A histidine lies midway along a helical face of the target, an Arc family DNA-binding protein from Delftia acidovorans, amid leucines and charged side chains. An 84-residue minibinder is modelled against this face. All structures and binding effects here are computed predictions, not laboratory measurements.

Target: MASEDVQTNLRLPSELKERLVASAAANNRSLSAEVASRLEASFAGSTEAQDLKNEMLLTRLHLQVSRAEQALLEAKATERDLLDIFEMLNGARAPKDDVEEANQDHLQALQRVRLAEEHVARLRAELDRLEARIGTGAGA

Starting binder: DVVEVVKRALERVDDNDEAREVAKALLDLVRSTDSLLDLLYILRALIEFRREQVSKSDDEEEAPFFFRLINEAAEILESRLARQ

Folding the sequences together gives this model.
């Protein structure tokens, strides 16, 4: 066989066939070419819609991770600043109440860093699972 | 092909100045592309590139620089989605 095309017989409602014949004539091509073009467009449209849905899901989760990472970076900067303040007051032998307040402020900032780290880790794990499901095409 | 352009640009980055120029170029591509799929791909690529560059750099301004560009690209995406 010299052609990659394969003959296939289909039963169609007569009204549908008439519309396809009319459309093929309007497009200046054979009935077979008209049907093939419409089937290709149908498959491309379904695949394209699924690709867009997957890309939107991935992008939204990537953005959530990015925002969580930004919050973590900001929490770390605050913790560093408060640590510096505590160390300055402690080294200068400031009043005990002032040193203790700075220490408590720093410890609270450190806890916020730890919570932010956990949040980033959870979101990254969700992203990894989503990427695995989409990459396999099976939704696993 | 936008995907190949992005991949080639990211492969050539050796230092922080090149990384910043590539990031700016990716944002310009986000502004100019007509394809929503390409826009989404570029935005994700920028986010991943930021992670790589921040992990390699001791410069405290590197992360804020990239987050500003990512946030701007996200605003462009939201604007396009609102029009549809």
């Amino acid at each position: 066989m010299a052609s990659e095309d394969v003959q296939t017989n289909l039963r169609l409602p007569s009204e549908l066939k008439e519309r396809l014949v009319a459309s093929a004539a309007a497009n200046n091509r054979s009935l077979s070419a008209e049907v093939a073009s419409r089937l290709e467009a149908s498959f491309a449209g379904s695949t394209e819609a699924q690709d867009l849905k997957n890309e939107m899901l991935l992008t939204r989760l990537h953005l959530q991770v990015s925002r969580a990472e930004q919050a973590l970076l900001e929490a770390k900067a605050t913790e560093r600043d408060l640590l510096d303040i505590f160390e300055m007051l402690n080294g200068a032998r400031a009043p005990k109440d002032d040193v203790e307040e700075a220490n408590q402020d720093h410890l609270q900032a450190l806890q916020r860093v730890r919570l932010a780290e956990e949040h980033v880790a959870r979101l990254r794990a969700e992203l990894d699972r989503l990427e695995a499901r989409i990459g396999t095409g099976a939704g696993a | 092909d936008v995907v190949e352009v992005v991949k080639r640009a990211l492969e050539r980055v050796d230092d922080n100045d090149e990384a910043r120029e590539v990031a700016k170029a990716l944002l310009d591509l986000v502004r100019s592309t007509d394809s929503l799929l390409d826009l989404l791909y570029i935005l994700r690529a920028l986010i991943e590139f930021r992670r790589e560059q921040v992990s390699k750099s001791d410069d405290e301004e590197e992360a804020p620089f990239f987050f500003r560009l990512i946030n701007e690209a996200a605003e462009i995406l939201e604007s396009r989605l609102a029009r549809q």

Binder helices 3 and 4 form most of the starting interface, with Ile47 against the target's His62. Each round alters the parent, the best binder so far. Substitutions always refer to the binder.

## Round 1

With Phe66Tyr, predicted affinity rises, and the variant becomes the parent. Neither ring at this helix 4 position holds a steady target contact, so the benefit is probably indirect. Hydrogen bonds appear elsewhere, from the binder's Leu40 backbone to target Thr59 and from binder Asn71 to target Gln70.

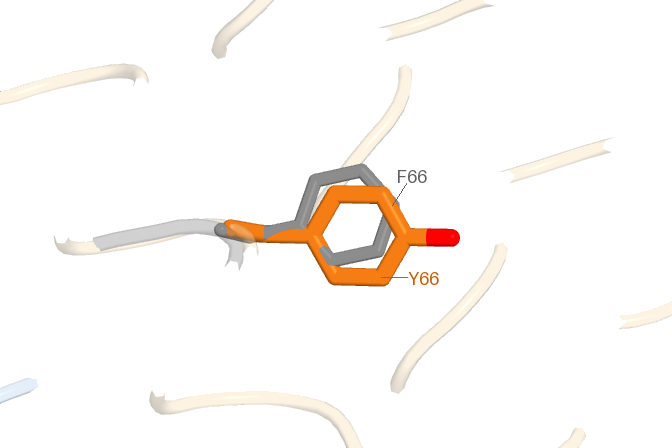
Phe66Tyr, with no target residue near enough to draw; close-ups show old side chains gray, new ones orange and target residues blue. Here and below, any dashes link polar atoms that lie close in one sampled model; the text follows the consensus of the predictions, so the two can differ.

## Round 2

The model indicates that Val30Ala/Leu40Ala/Ile70Val leaves the interface about as strong, and the parent stays. Leu40 covers target Glu55, Met56 and Thr59, whereas alanine reaches only Thr59. Position 30 remains off the interface and position 70 marginal. New contacts from binder Ile47 and Arg50 to target Ser66 may offset the lost packing.

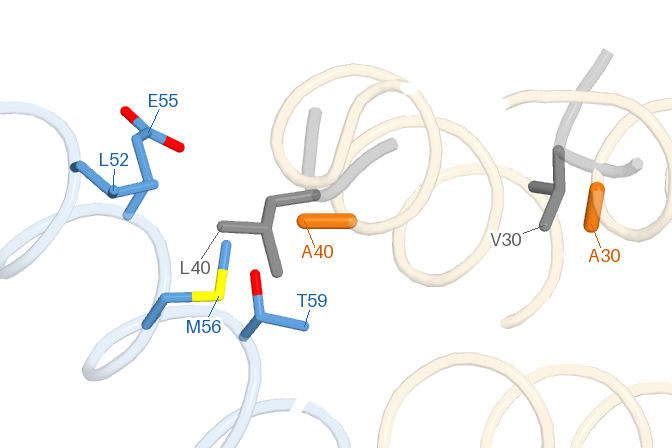
Leu40Ala and Val30Ala, with target Leu52, Glu55, Met56 and Thr59.

## Round 3

The computed effect of Ile70Val/Glu78Asp/Leu81Glu on binding is favorable, and all three carry forward. On helix 4, Asp78 and Glu81 each form a salt bridge with target Arg60 that their predecessors lack. Glu81 also preserves the leucine's packing against target Met56, while Val70 stays peripheral. Charge pairing plausibly explains the gain, although no substitution is isolated.

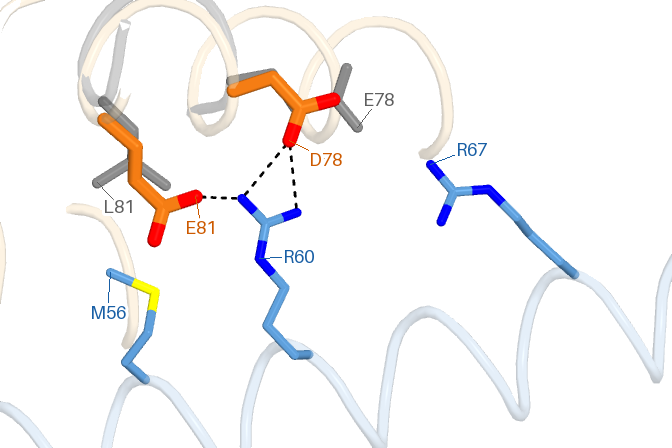
Leu81Glu and Glu78Asp, with target Met56, Arg60 and Arg67.

## Round 4

Arg50Ser/Arg51Lys/Ala74Gly counts as a predicted loss for binding. Short Ser50 gives up the arginine's hydrogen bond to target Ser66 and salt bridge to target Glu69, though Lys51 still pairs with that glutamate. Gly74 lacks the methyl group that rests against target Leu63 and may also loosen helix 4.

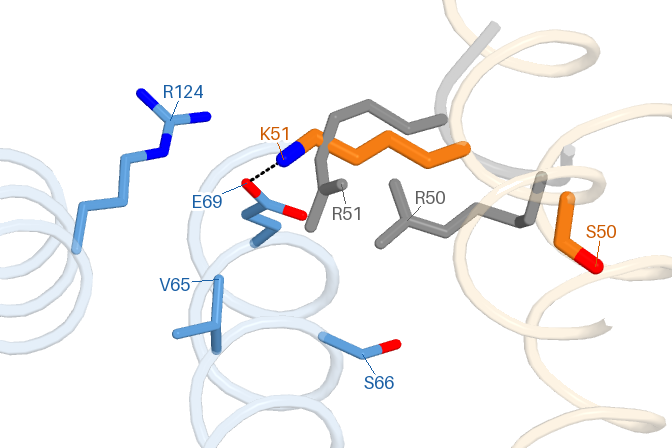
Arg51Lys and Arg50Ser, with target Val65, Ser66, Glu69 and Arg124.

## Round 5

After Ile47Trp/Arg50Ile/Asp78Arg, predicted affinity is far lower. Trp47 retains contact with target His62 and Leu63 and extends to Thr59, but Ile50 and Arg78 have no steady partners. The salt bridges from binder positions 50 and 51 to target Glu69 disappear, as does that from position 78 to target Arg60, which a positive charge would likely repel.

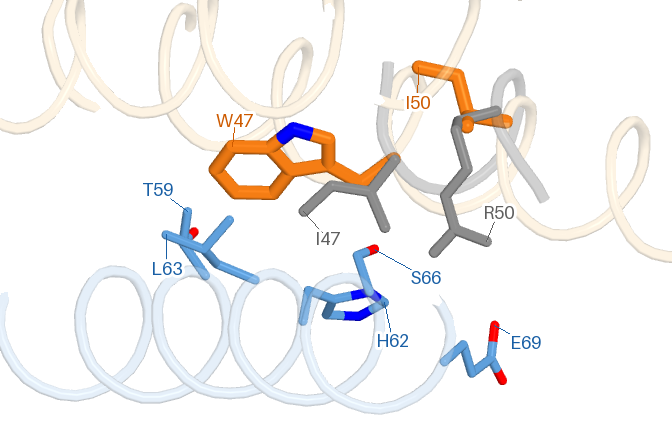
Ile47Trp and Arg50Ile, with target Thr59, His62, Leu63, Ser66 and Glu69.

## Round 6

With Val54Ala, modelled affinity falls. This helix 3 valine only grazes target Leu73, and alanine loses even that. Binder Arg50 also drops its hydrogen bond to target Ser66, suggesting that the valine helps position the edge of the interface.

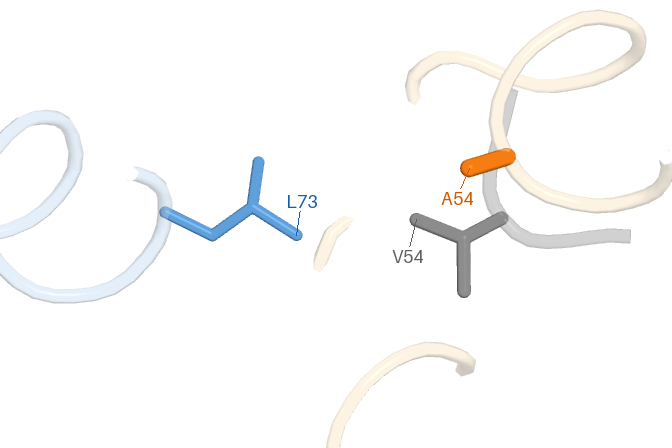
Val54Ala, with target Leu73.

## Round 7

The model indicates that Leu40Ala/Phe67Lys/Ala74Gly greatly weakens the interface. Phe67 lies across target Glu69, Gln70 and Leu73; lysine keeps only Gln70 and adds a salt bridge to target Glu74. Ala40 and Gly74 also surrender packing. Since Leu40Ala is tolerated in round 2, the helix 4 changes or their combination with it are likelier causes.

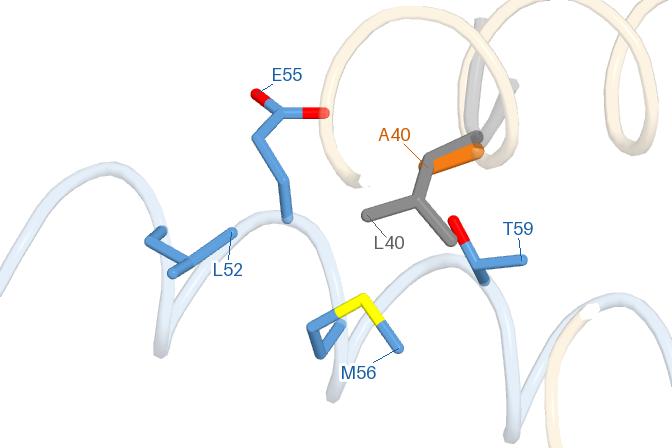
Leu40Ala, with target Leu52, Glu55, Met56 and Thr59.

## Round 8

The predicted effect of Leu43Val on binding is neutral, so the parent is retained. Both side chains sit against target Thr59 and Leu63, and the smaller aliphatic group appears sufficient at this helix 3 position.

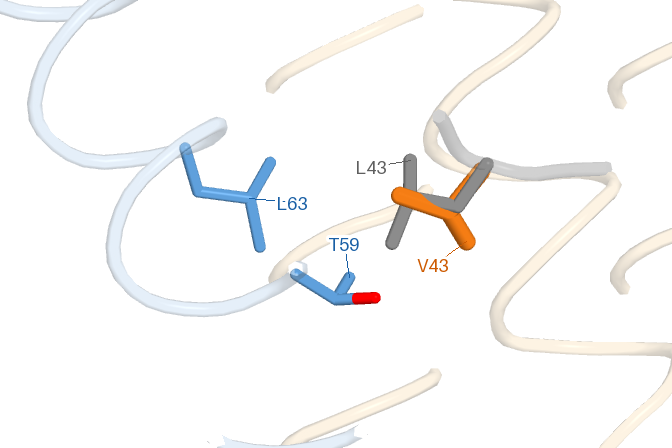
Leu43Val, with target Thr59 and Leu63.

## Round 9

Leu37Arg/Arg50Phe/Val70Ile rates as a large loss in predicted binding. Arg37 trades the leucine's packing against target Leu52 and Glu55 for glancing contacts with target Glu48, Asp51 and Leu52. Phe50 cannot reproduce the arginine's polar bonds. Ile70 gains contact with target Ser66, evidently too little to compensate.

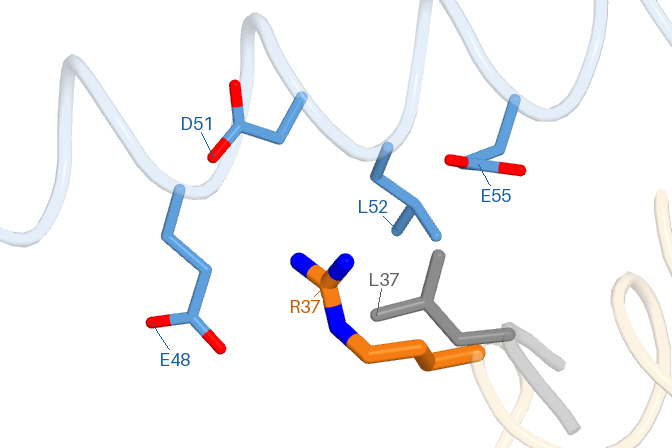
Leu37Arg, with target Glu48, Asp51, Leu52 and Glu55.

## Round 10

After Leu37Asn/Arg50Asp/Leu77Met, expected affinity is much lower, and the binder cannot be placed reliably. In the parent, Leu37 meets target Leu52, Arg50 pairs with target Glu69, and Leu77 lies against target Met56 and Arg60. Aspartate facing glutamate and a polar residue facing leucine are plausible liabilities, but the new contacts are unknown.

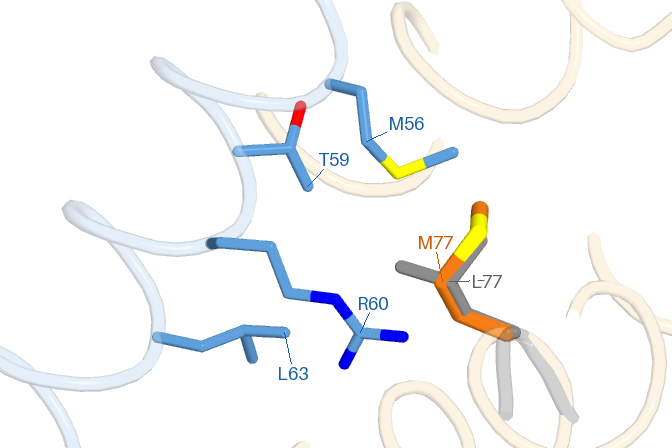
Leu77Met overlaid on the parent's pose, with target Met56, Thr59, Arg60 and Leu63.

## Round 11

With Leu43Phe/Arg51Gln/Asn71Ile, predicted affinity falls sharply, and the binding mode becomes uncertain. Phenylalanine may crowd the leucine's space beside target Thr59 and Leu63. Gln51 lacks the charge for a salt bridge to target Glu69, and Ile71 cannot replace the side-chain hydrogen bond to target Gln70.

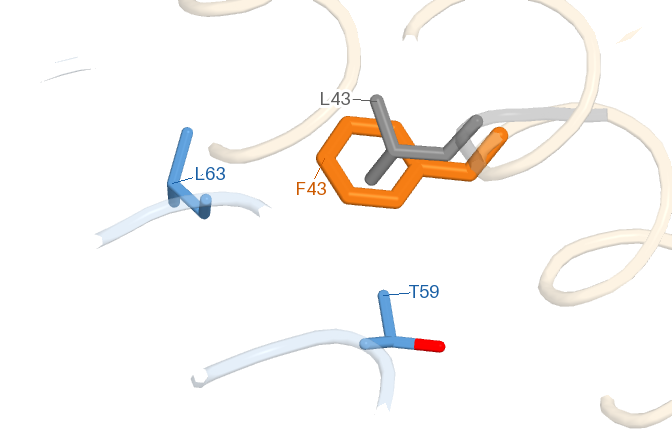
Leu43Phe, with target Thr59 and Leu63.

## Round 12

According to the model, Ile47Leu/Phe67Ser/Glu81Tyr weakens the interface severely. Leu47 still meets target His62 and Leu63. Ser67 exchanges broad aromatic packing for a hydrogen bond to target Gln70, and Tyr81 loses both target Met56 and Arg60. The contacts point toward helix 4, without clearing Leu47.

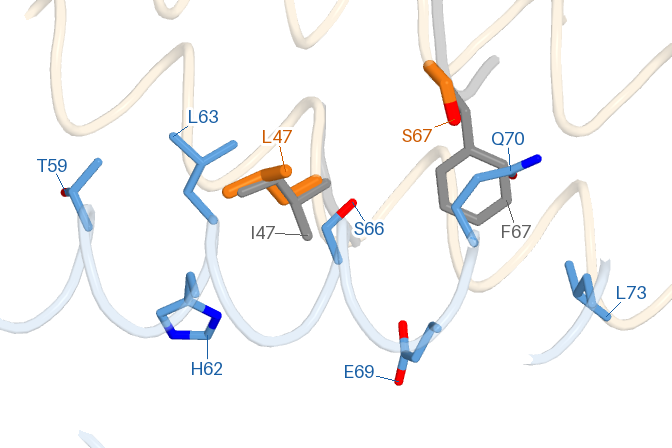
Ile47Leu and Phe67Ser, with target Thr59, His62, Leu63, Ser66, Glu69, Gln70 and Leu73.

## Round 13

The computed effect of Ile47Ala on binding is strongly detrimental. Isoleucine fills the space against target His62 and Leu63, whereas alanine merely brushes His62. Binder Arg44 also loses its hydrogen bonds to target Thr59 and the Glu55 backbone. This lone substitution suggests that nonpolar bulk here steadies neighboring contacts.

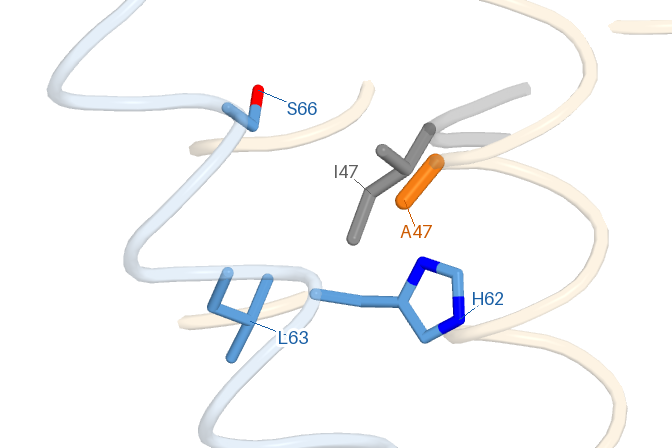
Ile47Ala, with target His62, Leu63 and Ser66.

## Round 14

Leu36Tyr/Arg51Trp/Asn71His is a major predicted setback for binding. Tyr36 preserves the leucine's contacts with target Leu52 and Met56. Trp51 touches target Glu69 but cannot form a salt bridge, and His71 loses the hydrogen bond to target Gln70. Removing a positive charge near target Arg124 apparently fails to repay these losses.

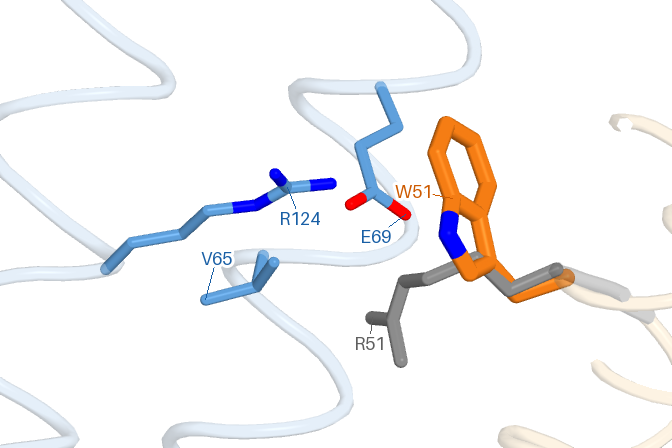
Arg51Trp, with target Val65, Glu69 and Arg124.

## Round 15

After Glu81Asp, predicted affinity is about the same, and the parent stands. The shorter acid keeps the salt bridge to target Arg60 but no longer reaches target Met56, suggesting that charge matters more than packing here.

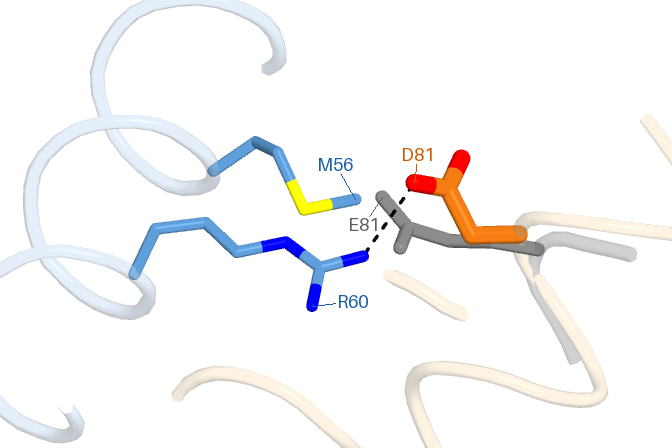
Glu81Asp, with target Met56 and Arg60.

## Round 16

With Ile47Lys, modelled affinity falls steeply, and no dependable binding arrangement emerges. Lysine would put a charge where isoleucine nestles against target His62 and Leu63, probably at a high cost in lost hydration.

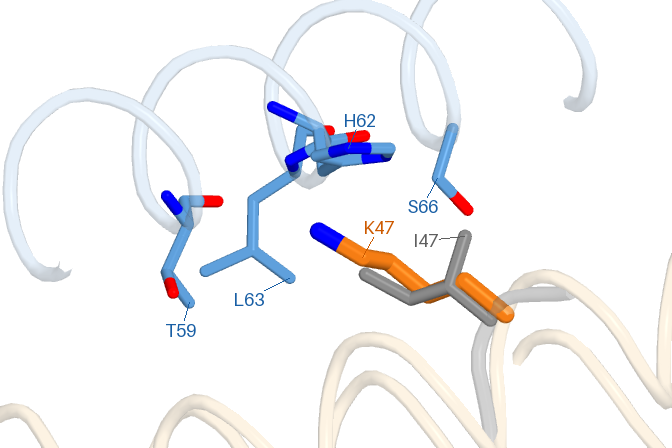
Ile47Lys overlaid on the parent's pose, with target Thr59, His62, Leu63 and Ser66.

## Round 17

The model indicates that Arg44Ser/Arg51Met/Phe67Tyr greatly weakens the interface, leaving the binder's placement unresolved. In the parent, Arg44 forms a salt bridge with target Glu55, hydrogen-bonds to Thr59 and lies along Leu58 and His62, a span serine cannot cover. Met51 removes a charge facing target Glu69. The contribution of Tyr67 cannot be separated.

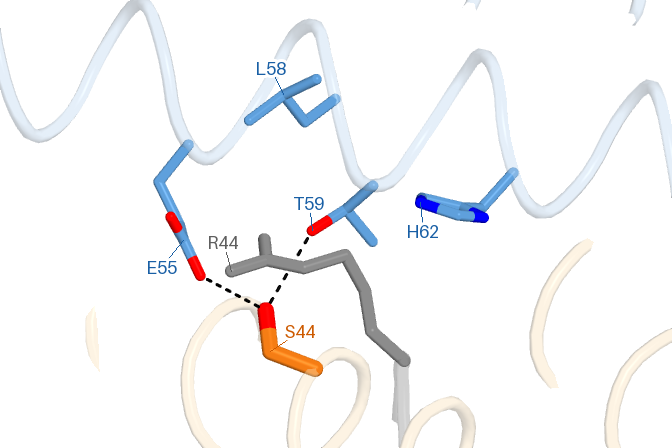
Arg44Ser, with target Glu55, Leu58, Thr59 and His62.

## Round 18

The predicted effect of Ile47Ala/Glu60Asp/Arg68Glu on binding is highly unfavorable. Asp60, in a loop, keeps the salt bridge to target Arg80, and position 68 stays off the interface. Ala47 only skims target His62, Leu63 and Ser66, and round 13 shows that this substitution alone suffices for a large loss.

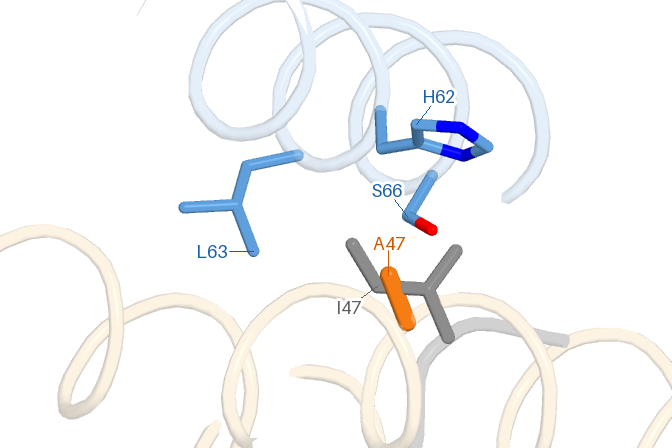
Ile47Ala, with target His62, Leu63 and Ser66.

## What the predictions favor

The best design is the round 3 variant, Phe66Tyr/Ile70Val/Glu78Asp/Leu81Glu. It has a confidently modelled interface and is predicted to bind far better than the start.

Final binder: DVVEVVKRALERVDDNDEAREVAKALLDLVRSTDSLLDLLYILRALIEFRREQVSKSDDEEEAPFYFRLVNEAAEILDSREARQ

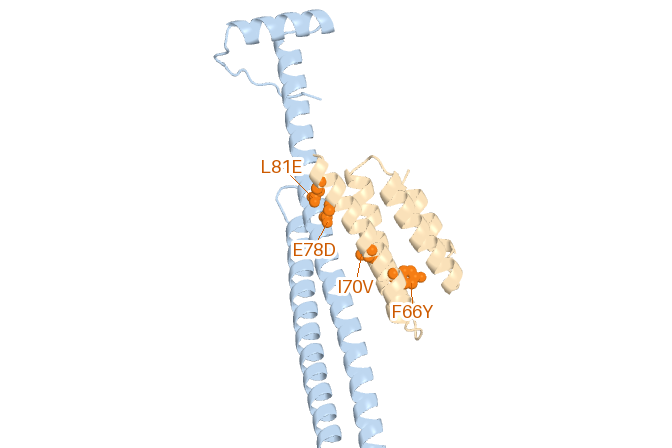
The final complex, with the target pale blue, the binder pale orange and side chains that differ from the start as orange spheres.

The predictions favor a nonpolar core centered on binder Ile47, against target His62 and Leu63. Leucines at binder positions 36, 37, 40 and 43 extend it toward target Leu52, with some room for smaller residues at 40 and 43. Binder Phe67 covers target Gln70 and Leu73, and Val54 appears to support that edge.

Around this core, the models favor complementary charges: binder Arg44 for target Glu55, Arg50 and Arg51 for target Glu69, and acids at 78 and 81 for target Arg60, with either glutamate or aspartate at 81. Binder Tyr66 helps without a steady contact.

The clearest changes to avoid are alanine or lysine at binder position 47 and alanine at 54. Removing the charge pairs, replacing Leu37 or Phe67 with polar residues, and placing glycine at 74 also accompany predicted losses, though only in combination with other substitutions.